# Substitutions in a minibinder against a Rhizobium/Agrobacterium acyltransferase

The target was an acyltransferase from the Rhizobium/Agrobacterium group, possibly just one domain of the protein. Its site comprised an N-terminal helix bearing Leu4, Phe5, Arg7 and Leu8, an exposed strand running through Ala22, Ile23 and Leu24, and the neighboring loops.

Target sequence: MRALFRRLTSPKGLTLGRKTTAILDGKITGPGHLWFGIQWGTALPLQSNILIRKASEVSVKGDFQIYSGSIFGVGEGARIKLGSGYINNEARISIAGELTIGDDVVIGPQLYMLDQNHHRITGSKPRPKKIVIGNHVWIAARVTILPGVTIGDGCVIGAGSVVTKDIPPGTLWAGNPARYIRDVEWD

Starting design, a 66-residue minibinder: MKIRAVIELKDGSHITYIFDPDKDIDIMDEANDLSYELAEEGKLEKVNYYDEDGDLVMRLAAVHFN

Predicted structure:
């Protein structure tokens, strides 16, 4: 994996891939390490953007990788906890409140995940709704995760799915909107 | 490629280094050392890094110099 610039100062606990813009006003903490904007082998790098705003914190427990072409936005005061695993290319992640991702996650390309809607439907107060992804979760390509969703441990989410509801542990869901298919175990 | 590193102090002043991070190792190390020193003294606000087109490619708040 290639860093942003061979010898430019790297923030503690973070490695930035080539063609990455990083605005780091908030903290990155924890014993682990985040790789952001990295790429496979000889692939040409895609523009990647990471914004960690003031008073926010990204706590990293293990080795967590987010691949090239991704946009990772962490709002002012937001709290993110990352375990271990990876999110493949071209993810779009915007968190204004809280996000927890567990250990041993495998997430395919073009994930779309945000924890609030910026415009309101009549009668509600706008605020972020926490997203939780458990341990040993496999999310296939082009999945959308809506605000407030909890995906239980051991789940598999089929390609192209839109997850609108909590996903019980150990289950396979797919579709738009995602629906229960069967109980599952995966390696 | 040249990088312009702008070290911004809490008093509003700034110090600028220009270096190619692949070639001008001593200049880059000096900028880095100064940034850590200023952060330890509580004087550093942030460091902005611009490419040759003037685009911001990295910004590090003082907390990242510990």
């Amino acid at each position: 994996m290639r860093a942003l610039f061979r010898r430019l100062t790297s923030p503690k606990g973070l490695t930035l891939g080539r063609k990455t813009t990083a605005i780091l006003d908030g903290k990155i903490t924890g014993p682990g390490h985040l790789w952001f904007g990295i790429q496979w082998g000889t692939a040409l790098p895609l523009q990647s953007n990471i914004l960690i705003r003031k008073a926010s914190e990204v706590s990293v427990k293990g080795d967590f990788q987010i691949y090239s072409g991704s946009i990772f936005g962490v709002g002012e005061g937001a709290r993110i906890k990352l375990g271990s695993g990876y999110i493949n290319n071209e993810a779009r992640i915007s968190i204004a409140g809280e996000l927890t991702i567990g250990d041993d996650v495998v997430i395919g390309p073009q994930l779309y995940m945000l924890d609030q809607n910026h415009h309101r439907i009549t009668g509600s107060k706008p605020r972020p709704k926490k997203i939780v992804i458990g341990n040993h979760v496999w999310i296939a390509a082009r999945v959308t995760i809506l605000p407030g969703v909890t995906i239980g441990d051991g789940c598999v989410i089929g390609a192209g799915s839109v997850v609108t509801k909590d996903i019980p542990p150990g289950t396979l869901w797919a579709g738009n909107p995602a629906r229960y298919i069967r109980d599952v175990e995966w390696d | 490629m040249k990088i312009r590193a702008v070290i911004e102090l809490k008093d509003g002043s700034h110090i600028t280094y220009i270096f190619d991070p692949d070639k001008d190792i001593d200049i880059m190390d000096e900028a880095n050392d100064l940034s850590y020193e200023l952060a330890e003294e509580g004087k550093l606000e942030k460091v902005n890094y611009y490419d040759e087109d003037g685009d911001l490619v990295m910004r590090l708040a003082a907390v990242h110099f510990n």

At the start, the binder's fourth strand paired with the target strand through the backbones of binder Val57, Arg59 and Ala61, while nonpolar side chains met the target helix. Each round altered the working design, meaning the best one so far. All structures and changes in binding described here were computed, and none was measured.

## Round 1: I3Y/P21A/D22G/R59G

Together, I3Y/P21A/D22G/R59G gave a large predicted loss and were dropped. Binder Ile3 and Pro21 had rested against target Phe5, while binder Arg59 had lain against target Ile23 and formed a salt bridge with Asp25. The variant could not be placed reliably on the target. Glycine removes that salt bridge and tends to destabilize strands, but no single substitution could be blamed.

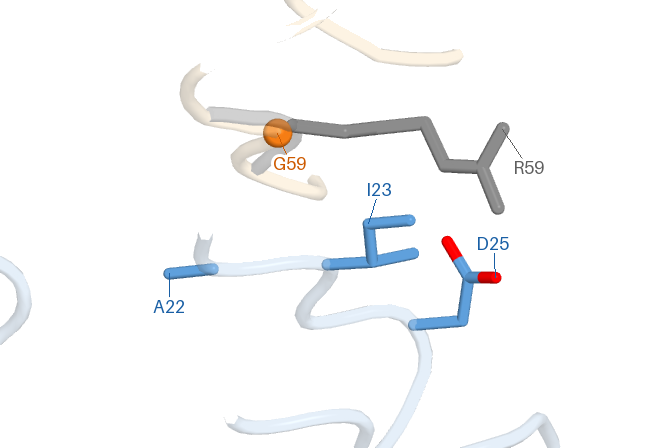
R59G laid onto the earlier pose near target Ala22, Ile23 and Asp25, with the old side chain gray, the new residue orange and the target's residues blue. Dashes in these pictures mark polar contacts in a single prediction; the discussion ignores those that don't recur across predictions.

## Round 2: F19W

F19W left predicted binding about the same, so phenylalanine stayed. In the binder's second strand, Phe19 had leaned on target Leu8, which tryptophan only grazed. Binder Ile3 and Pro21 lost target Phe5, but Pro21 gained a backbone hydrogen bond to target Arg7. These changes may have roughly canceled.

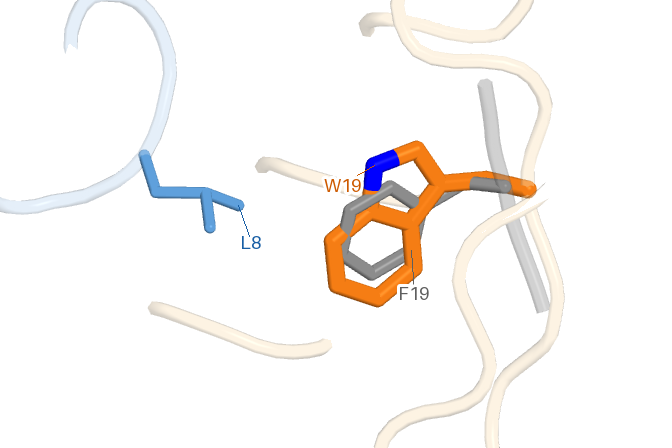
F19W beside target Leu8.

## Round 3: H64F

The H64F variant was a better predicted binder and became the working design. His64, in the binder's C-terminal loop, had touched target Pro11 and Leu24 and hydrogen-bonded to the backbone of Leu24 and Gly26. Phenylalanine instead nestled among target Leu8, Thr9, Lys12 and Leu24, with a backbone hydrogen bond to Lys12.

The pose also shifted: binder Phe19 and Met28 reached target Leu4, and binder Ile3 exchanged target Phe5 for Met1. Burying a nonpolar ring probably outweighed the histidine's lost hydrogen bonds, though the new pose may have contributed.

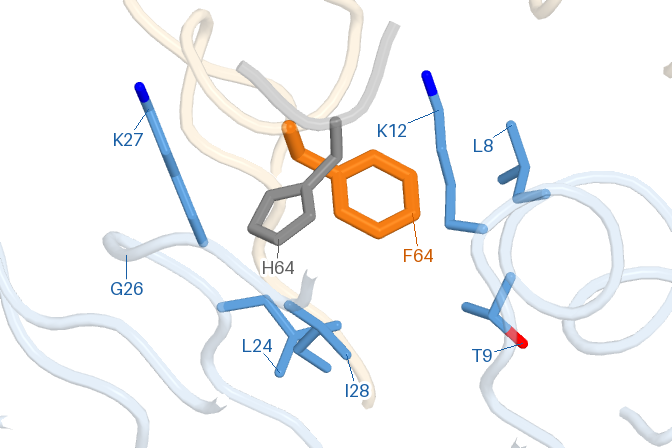
H64F among target Leu8, Thr9, Lys12, Leu24, Gly26, Lys27 and Ile28.

## Round 4: M58R

M58R was computed to be highly unfavorable and was discarded. Met58, on the binder's pairing strand, had fitted against target Leu4 and Phe5. With arginine, no dependable model of the complex emerged. A likely reason is the cost of stripping water from a charged group to bury it among hydrophobic side chains.

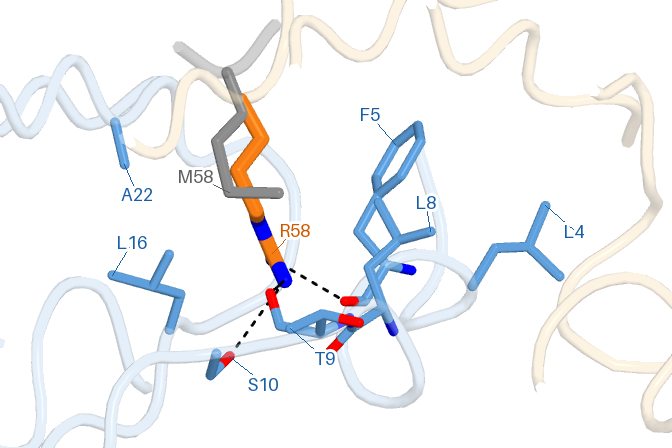
M58R with target Leu4, Phe5, Leu8, Thr9, Ser10, Leu16 and Ala22.

## Round 5: L56R

With L56R, the design was expected to be a much weaker binder, and leucine was retained. Binder Leu56, just before the pairing strand, had covered target Ile23, whereas arginine merely brushed Thr21 and Ile23. The pose moved, and binder Ile3, Phe19 and Met28 lost their contacts with target Met1 or Leu4. This suggested that a nonpolar contact at the edge helped position the whole binder.

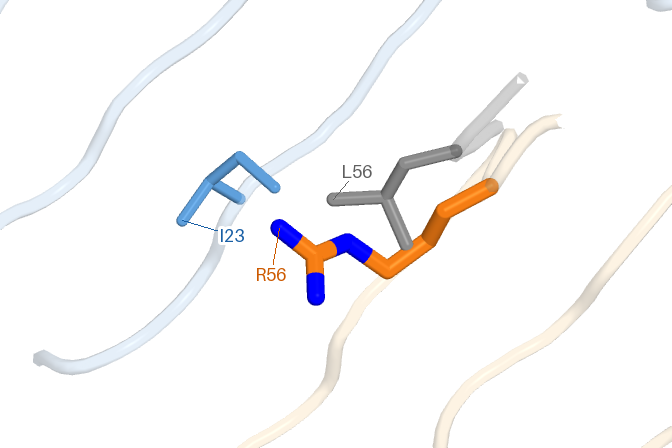
L56R next to target Ile23.

## Round 6: M28Y

A predicted loss followed M28Y, which was not kept. Met28, in the binder's helix, had lain against target Leu4 and Arg7. Tyrosine met Leu8 instead, as did binder Met58, while binder Val57 lost target Met1 and Phe5. The bulky, rigid ring may have fitted between the helices less well than flexible methionine.

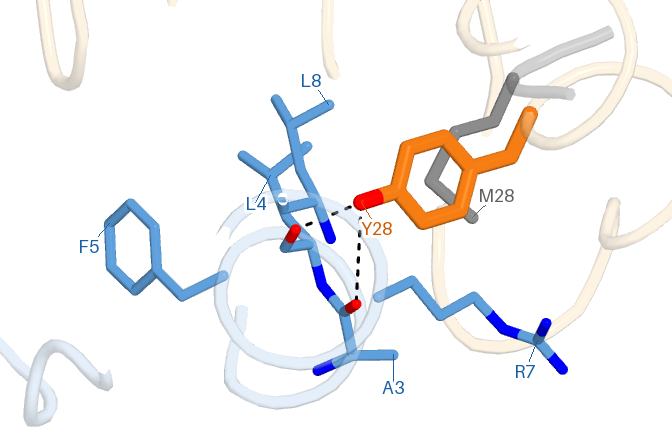
M28Y facing target Ala3, Leu4, Phe5, Arg7 and Leu8.

## Round 7: R59W

R59W made a far poorer predicted binder, so arginine remained. Besides pairing its backbone with target Ala22 and Leu24, binder Arg59 had contacted target Ile23 and Asp25, although it sat near the like charge of target Arg53. The tryptophan variant's position on the target was uncertain. Losing the Asp25 salt bridge, adding bulk, or both probably cost more than any relief from repulsion.

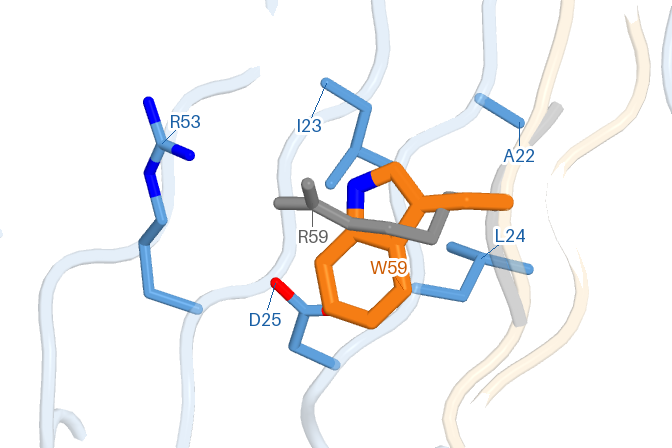
R59W laid onto the earlier pose, with target Ala22, Ile23, Leu24, Asp25 and Arg53.

## Round 8: F19Y/I25L/D29F/L60D

The combination F19Y/I25L/D29F/L60D was computed to be very unfavorable and was set aside. Binder Phe19 had touched target Leu4, binder Asp29 had formed a salt bridge with target Arg7, and binder Leu60 had sat against target Leu8 and Leu24. No reliable arrangement was found for the variant. Removing a salt bridge and putting a carboxylate among leucines were both plausible causes, but they were not tested separately.

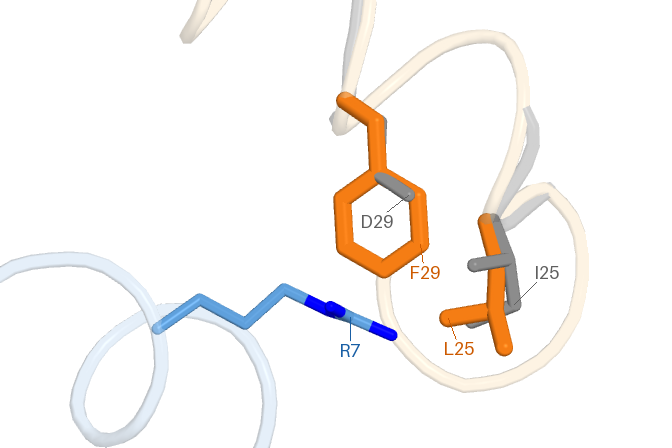
D29F and I25L laid onto the earlier pose near target Arg7.

## Round 9: L60I

Predicted binding was essentially unchanged by L60I, and Leu60 stayed. Isoleucine, equally large and nonpolar, kept the contacts with target Leu8 and Leu24. Elsewhere, gains such as binder Phe64 reaching target Leu14 came with losses such as binder Met58 leaving target Leu4. The position seemed tolerant of a change in branching.

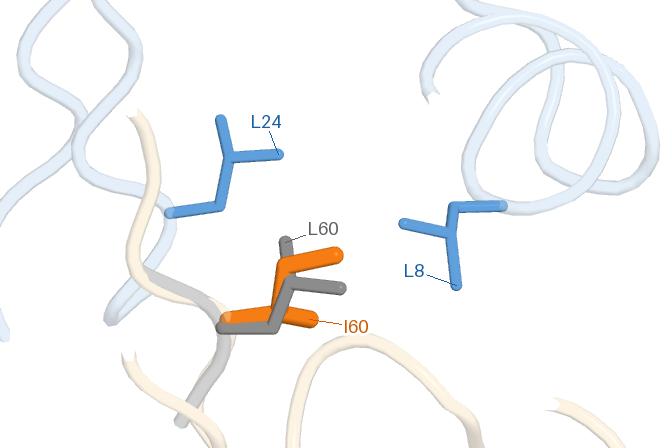
L60I beside target Leu8 and Leu24.

## Round 10: K46Y

K46Y produced a predicted gain and joined H64F in the working design. Neither lysine nor tyrosine at this position in the binder's third strand contacted the target consistently. Elsewhere, binder Ile3, Pro21 and Met58 gained target Leu4, Ala3 and Leu8, respectively, while binder Val57 lost target Phe5 and binder Phe64 lost target Leu8. Tyrosine suits strands and might have steadied the fold, but the contacts did not clearly explain the gain.

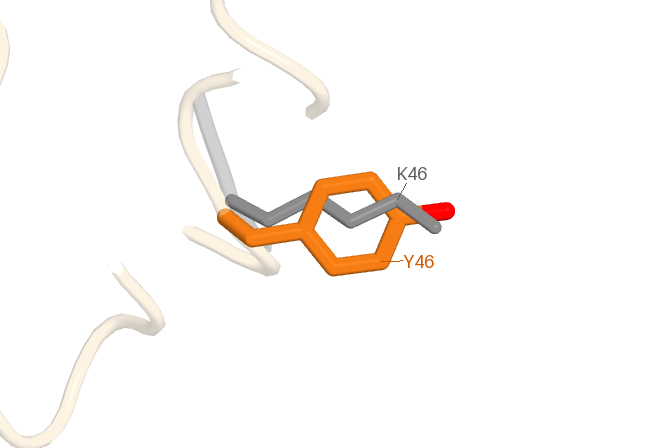
K46Y, with no target residue close enough to be drawn.

## Round 11: D22E

D22E was computed to be about neutral and was not adopted. Both acids in this binder loop only skimmed target Ala3. A slightly longer side chain with the same charge apparently mattered little at the rim of the interface.

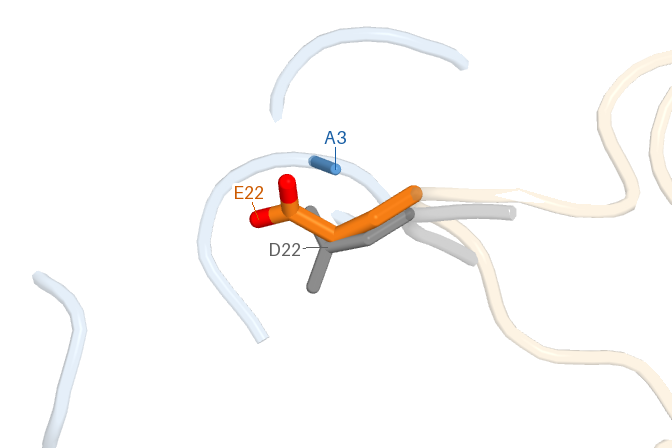
D22E near target Ala3.

## Round 12: F19L

The F19L variant was a poorer predicted binder, and Phe19 was kept. Leucine failed to maintain the ring's contact with target Leu4. Binder Met58 also lost Leu4, and binder Pro21 lost target Ala3. Since tryptophan had been tolerated earlier, this position seemed to need size or aromatic shape as well as hydrophobicity.

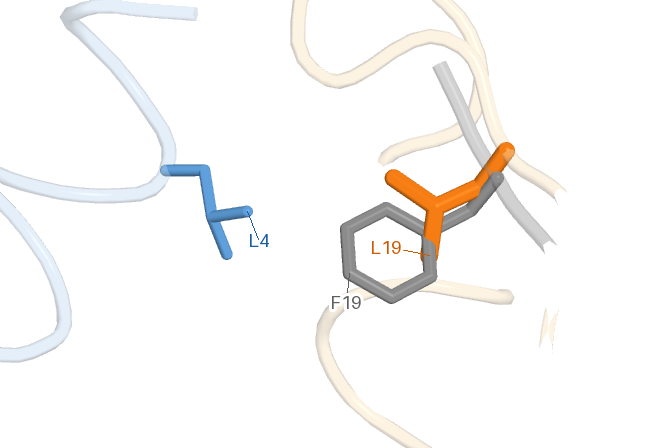
F19L near target Leu4.

## Round 13: F19I/P21I/N32D/L56F

A large predicted loss came with F19I/P21I/N32D/L56F, and none of these was carried forward. Binder Ile19 lost target Leu4, and binder Asp32 only glanced off target Arg7 and Leu8, where asparagine had sat against Leu8. Binder Ile21 traded target Ala3 for Met1, and binder Phe56 kept target Ile23 while adding Thr21. Binder Met58 lost both target Leu4 and Leu8. The change at position 19 echoed F19L, but its share of the loss was unknown.

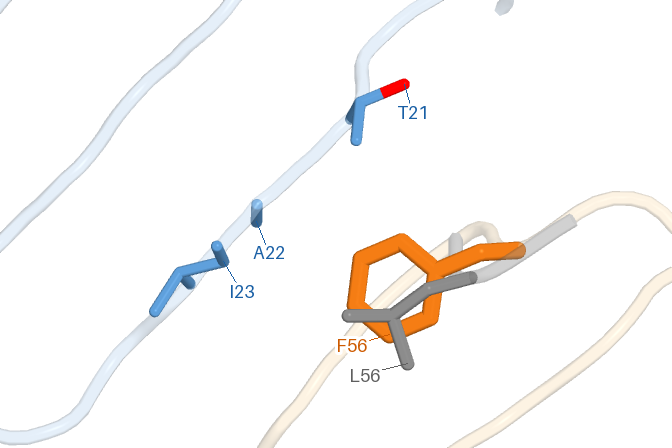
L56F alongside target Thr21, Ala22 and Ile23.

## Round 14: F19Q

F19Q was expected to give a much weaker binder and was rejected. Glutamine had no lasting contact with target Leu4. Binder Pro21 also came away from target Ala3 and Leu4, and binder Met28 from target Arg7. Glutamine lacks both the ring and the nonpolar character of phenylalanine, which may explain why it fared worse than leucine.

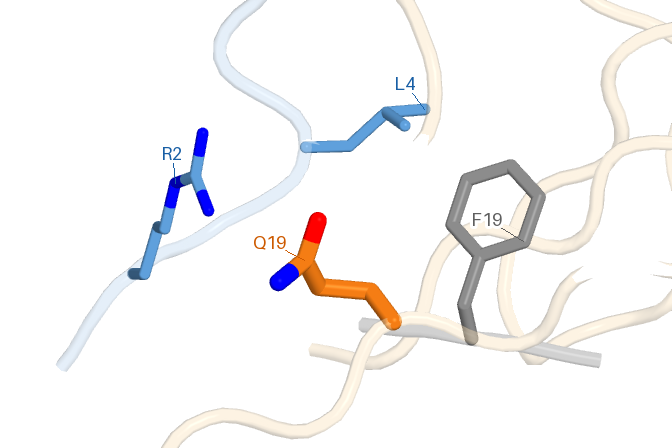
F19Q with target Arg2 and Leu4.

## Round 15: V6I/D22E/M28L/N66S

V6I/D22E/M28L/N66S yielded a better predicted binder, and all four substitutions entered the working design. Binder position 6 remained out of steady contact, position 22 still skimmed target Ala3, and Ser66 preserved the backbone hydrogen bond to target Lys12. Binder Leu28 kept methionine's contact with target Arg7 but not with Leu4. The contacts offered no explanation for the gain. D22E alone had been about neutral, and the others were never isolated.

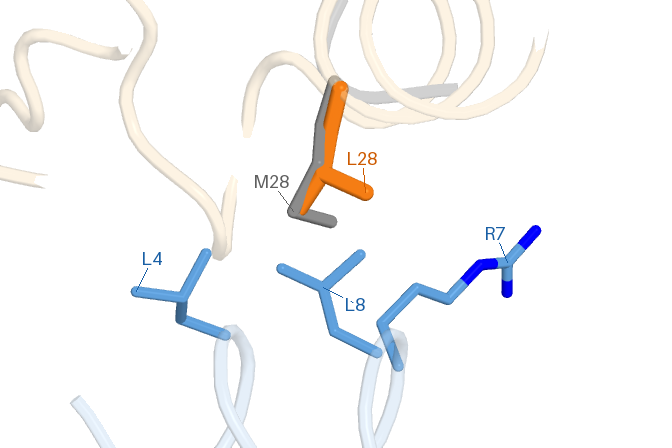
M28L facing target Leu4, Arg7 and Leu8.

## Round 16: L60R

L60R was computed to be unfavorable, so the working design kept leucine. Binder Leu60 had rested on target Leu24. Arginine turned instead to target Leu8, touching it and hydrogen-bonding to its backbone. Binder Phe65 took over Phe64's backbone hydrogen bond to target Lys12, while binder Pro21 and Met58 lost target Ala3 and Leu4, respectively. The new polar contact probably did not repay placing a charge in a hydrophobic patch.

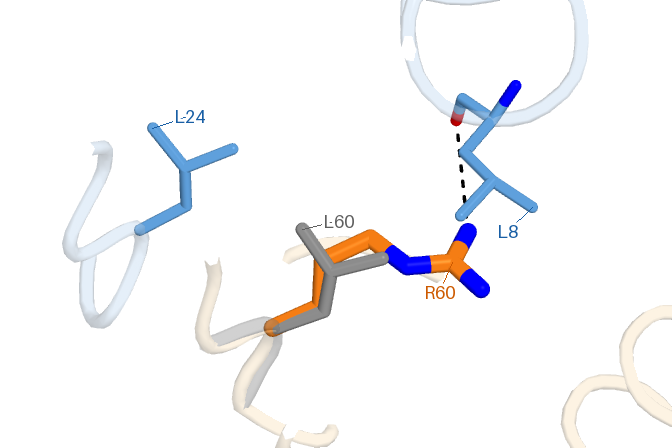
L60R beside target Leu8 and Leu24.

## The final design

The best design overall came from round 15 and carried V6I/D22E/M28L/K46Y/H64F/N66S. It was a far better predicted binder than the starting design, and its interface was modeled with confidence.

Final sequence: MKIRAIIELKDGSHITYIFDPEKDIDILDEANDLSYELAEEGKLEYVNYYDEDGDLVMRLAAVFFS

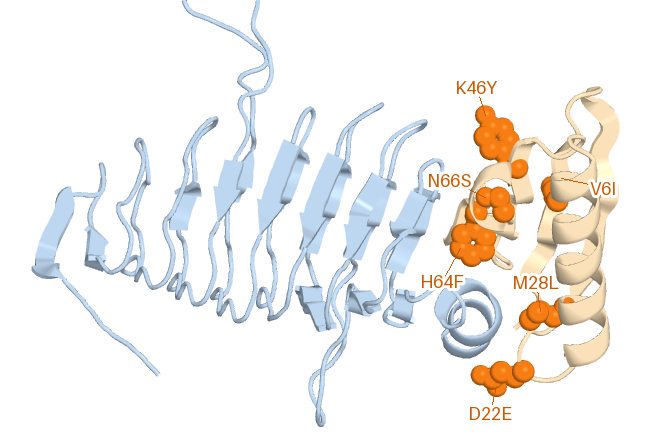
The final complex, with the target pale blue, the binder pale orange and the side chains that differ from the start as orange spheres.

## What this target wants from a binder

The predictions favored a binder that paired a strand with target Ala22 and Leu24 through positions 57, 59 and 61, and covered the nonpolar face of the target helix. On the binder, that meant Met58 against target Leu4, Phe5 and Leu8, leucine or isoleucine at 60 against target Leu24, and Leu56 over target Ile23. Aromatic rings were preferred at 19, facing target Leu4, and at 64, between target Thr9, Lys12 and Leu24. Tyr46 was also favored, apparently indirectly.

Charges suited positions with an oppositely charged partner: binder Arg59 met target Asp25, and binder Asp29 met target Arg7, though the latter was never tested alone. Methionine or leucine served at binder position 28. The predictions argued against arginine at 56, 58 or 60, tryptophan at 59, tyrosine at 28, and smaller or polar replacements for the ring at 19.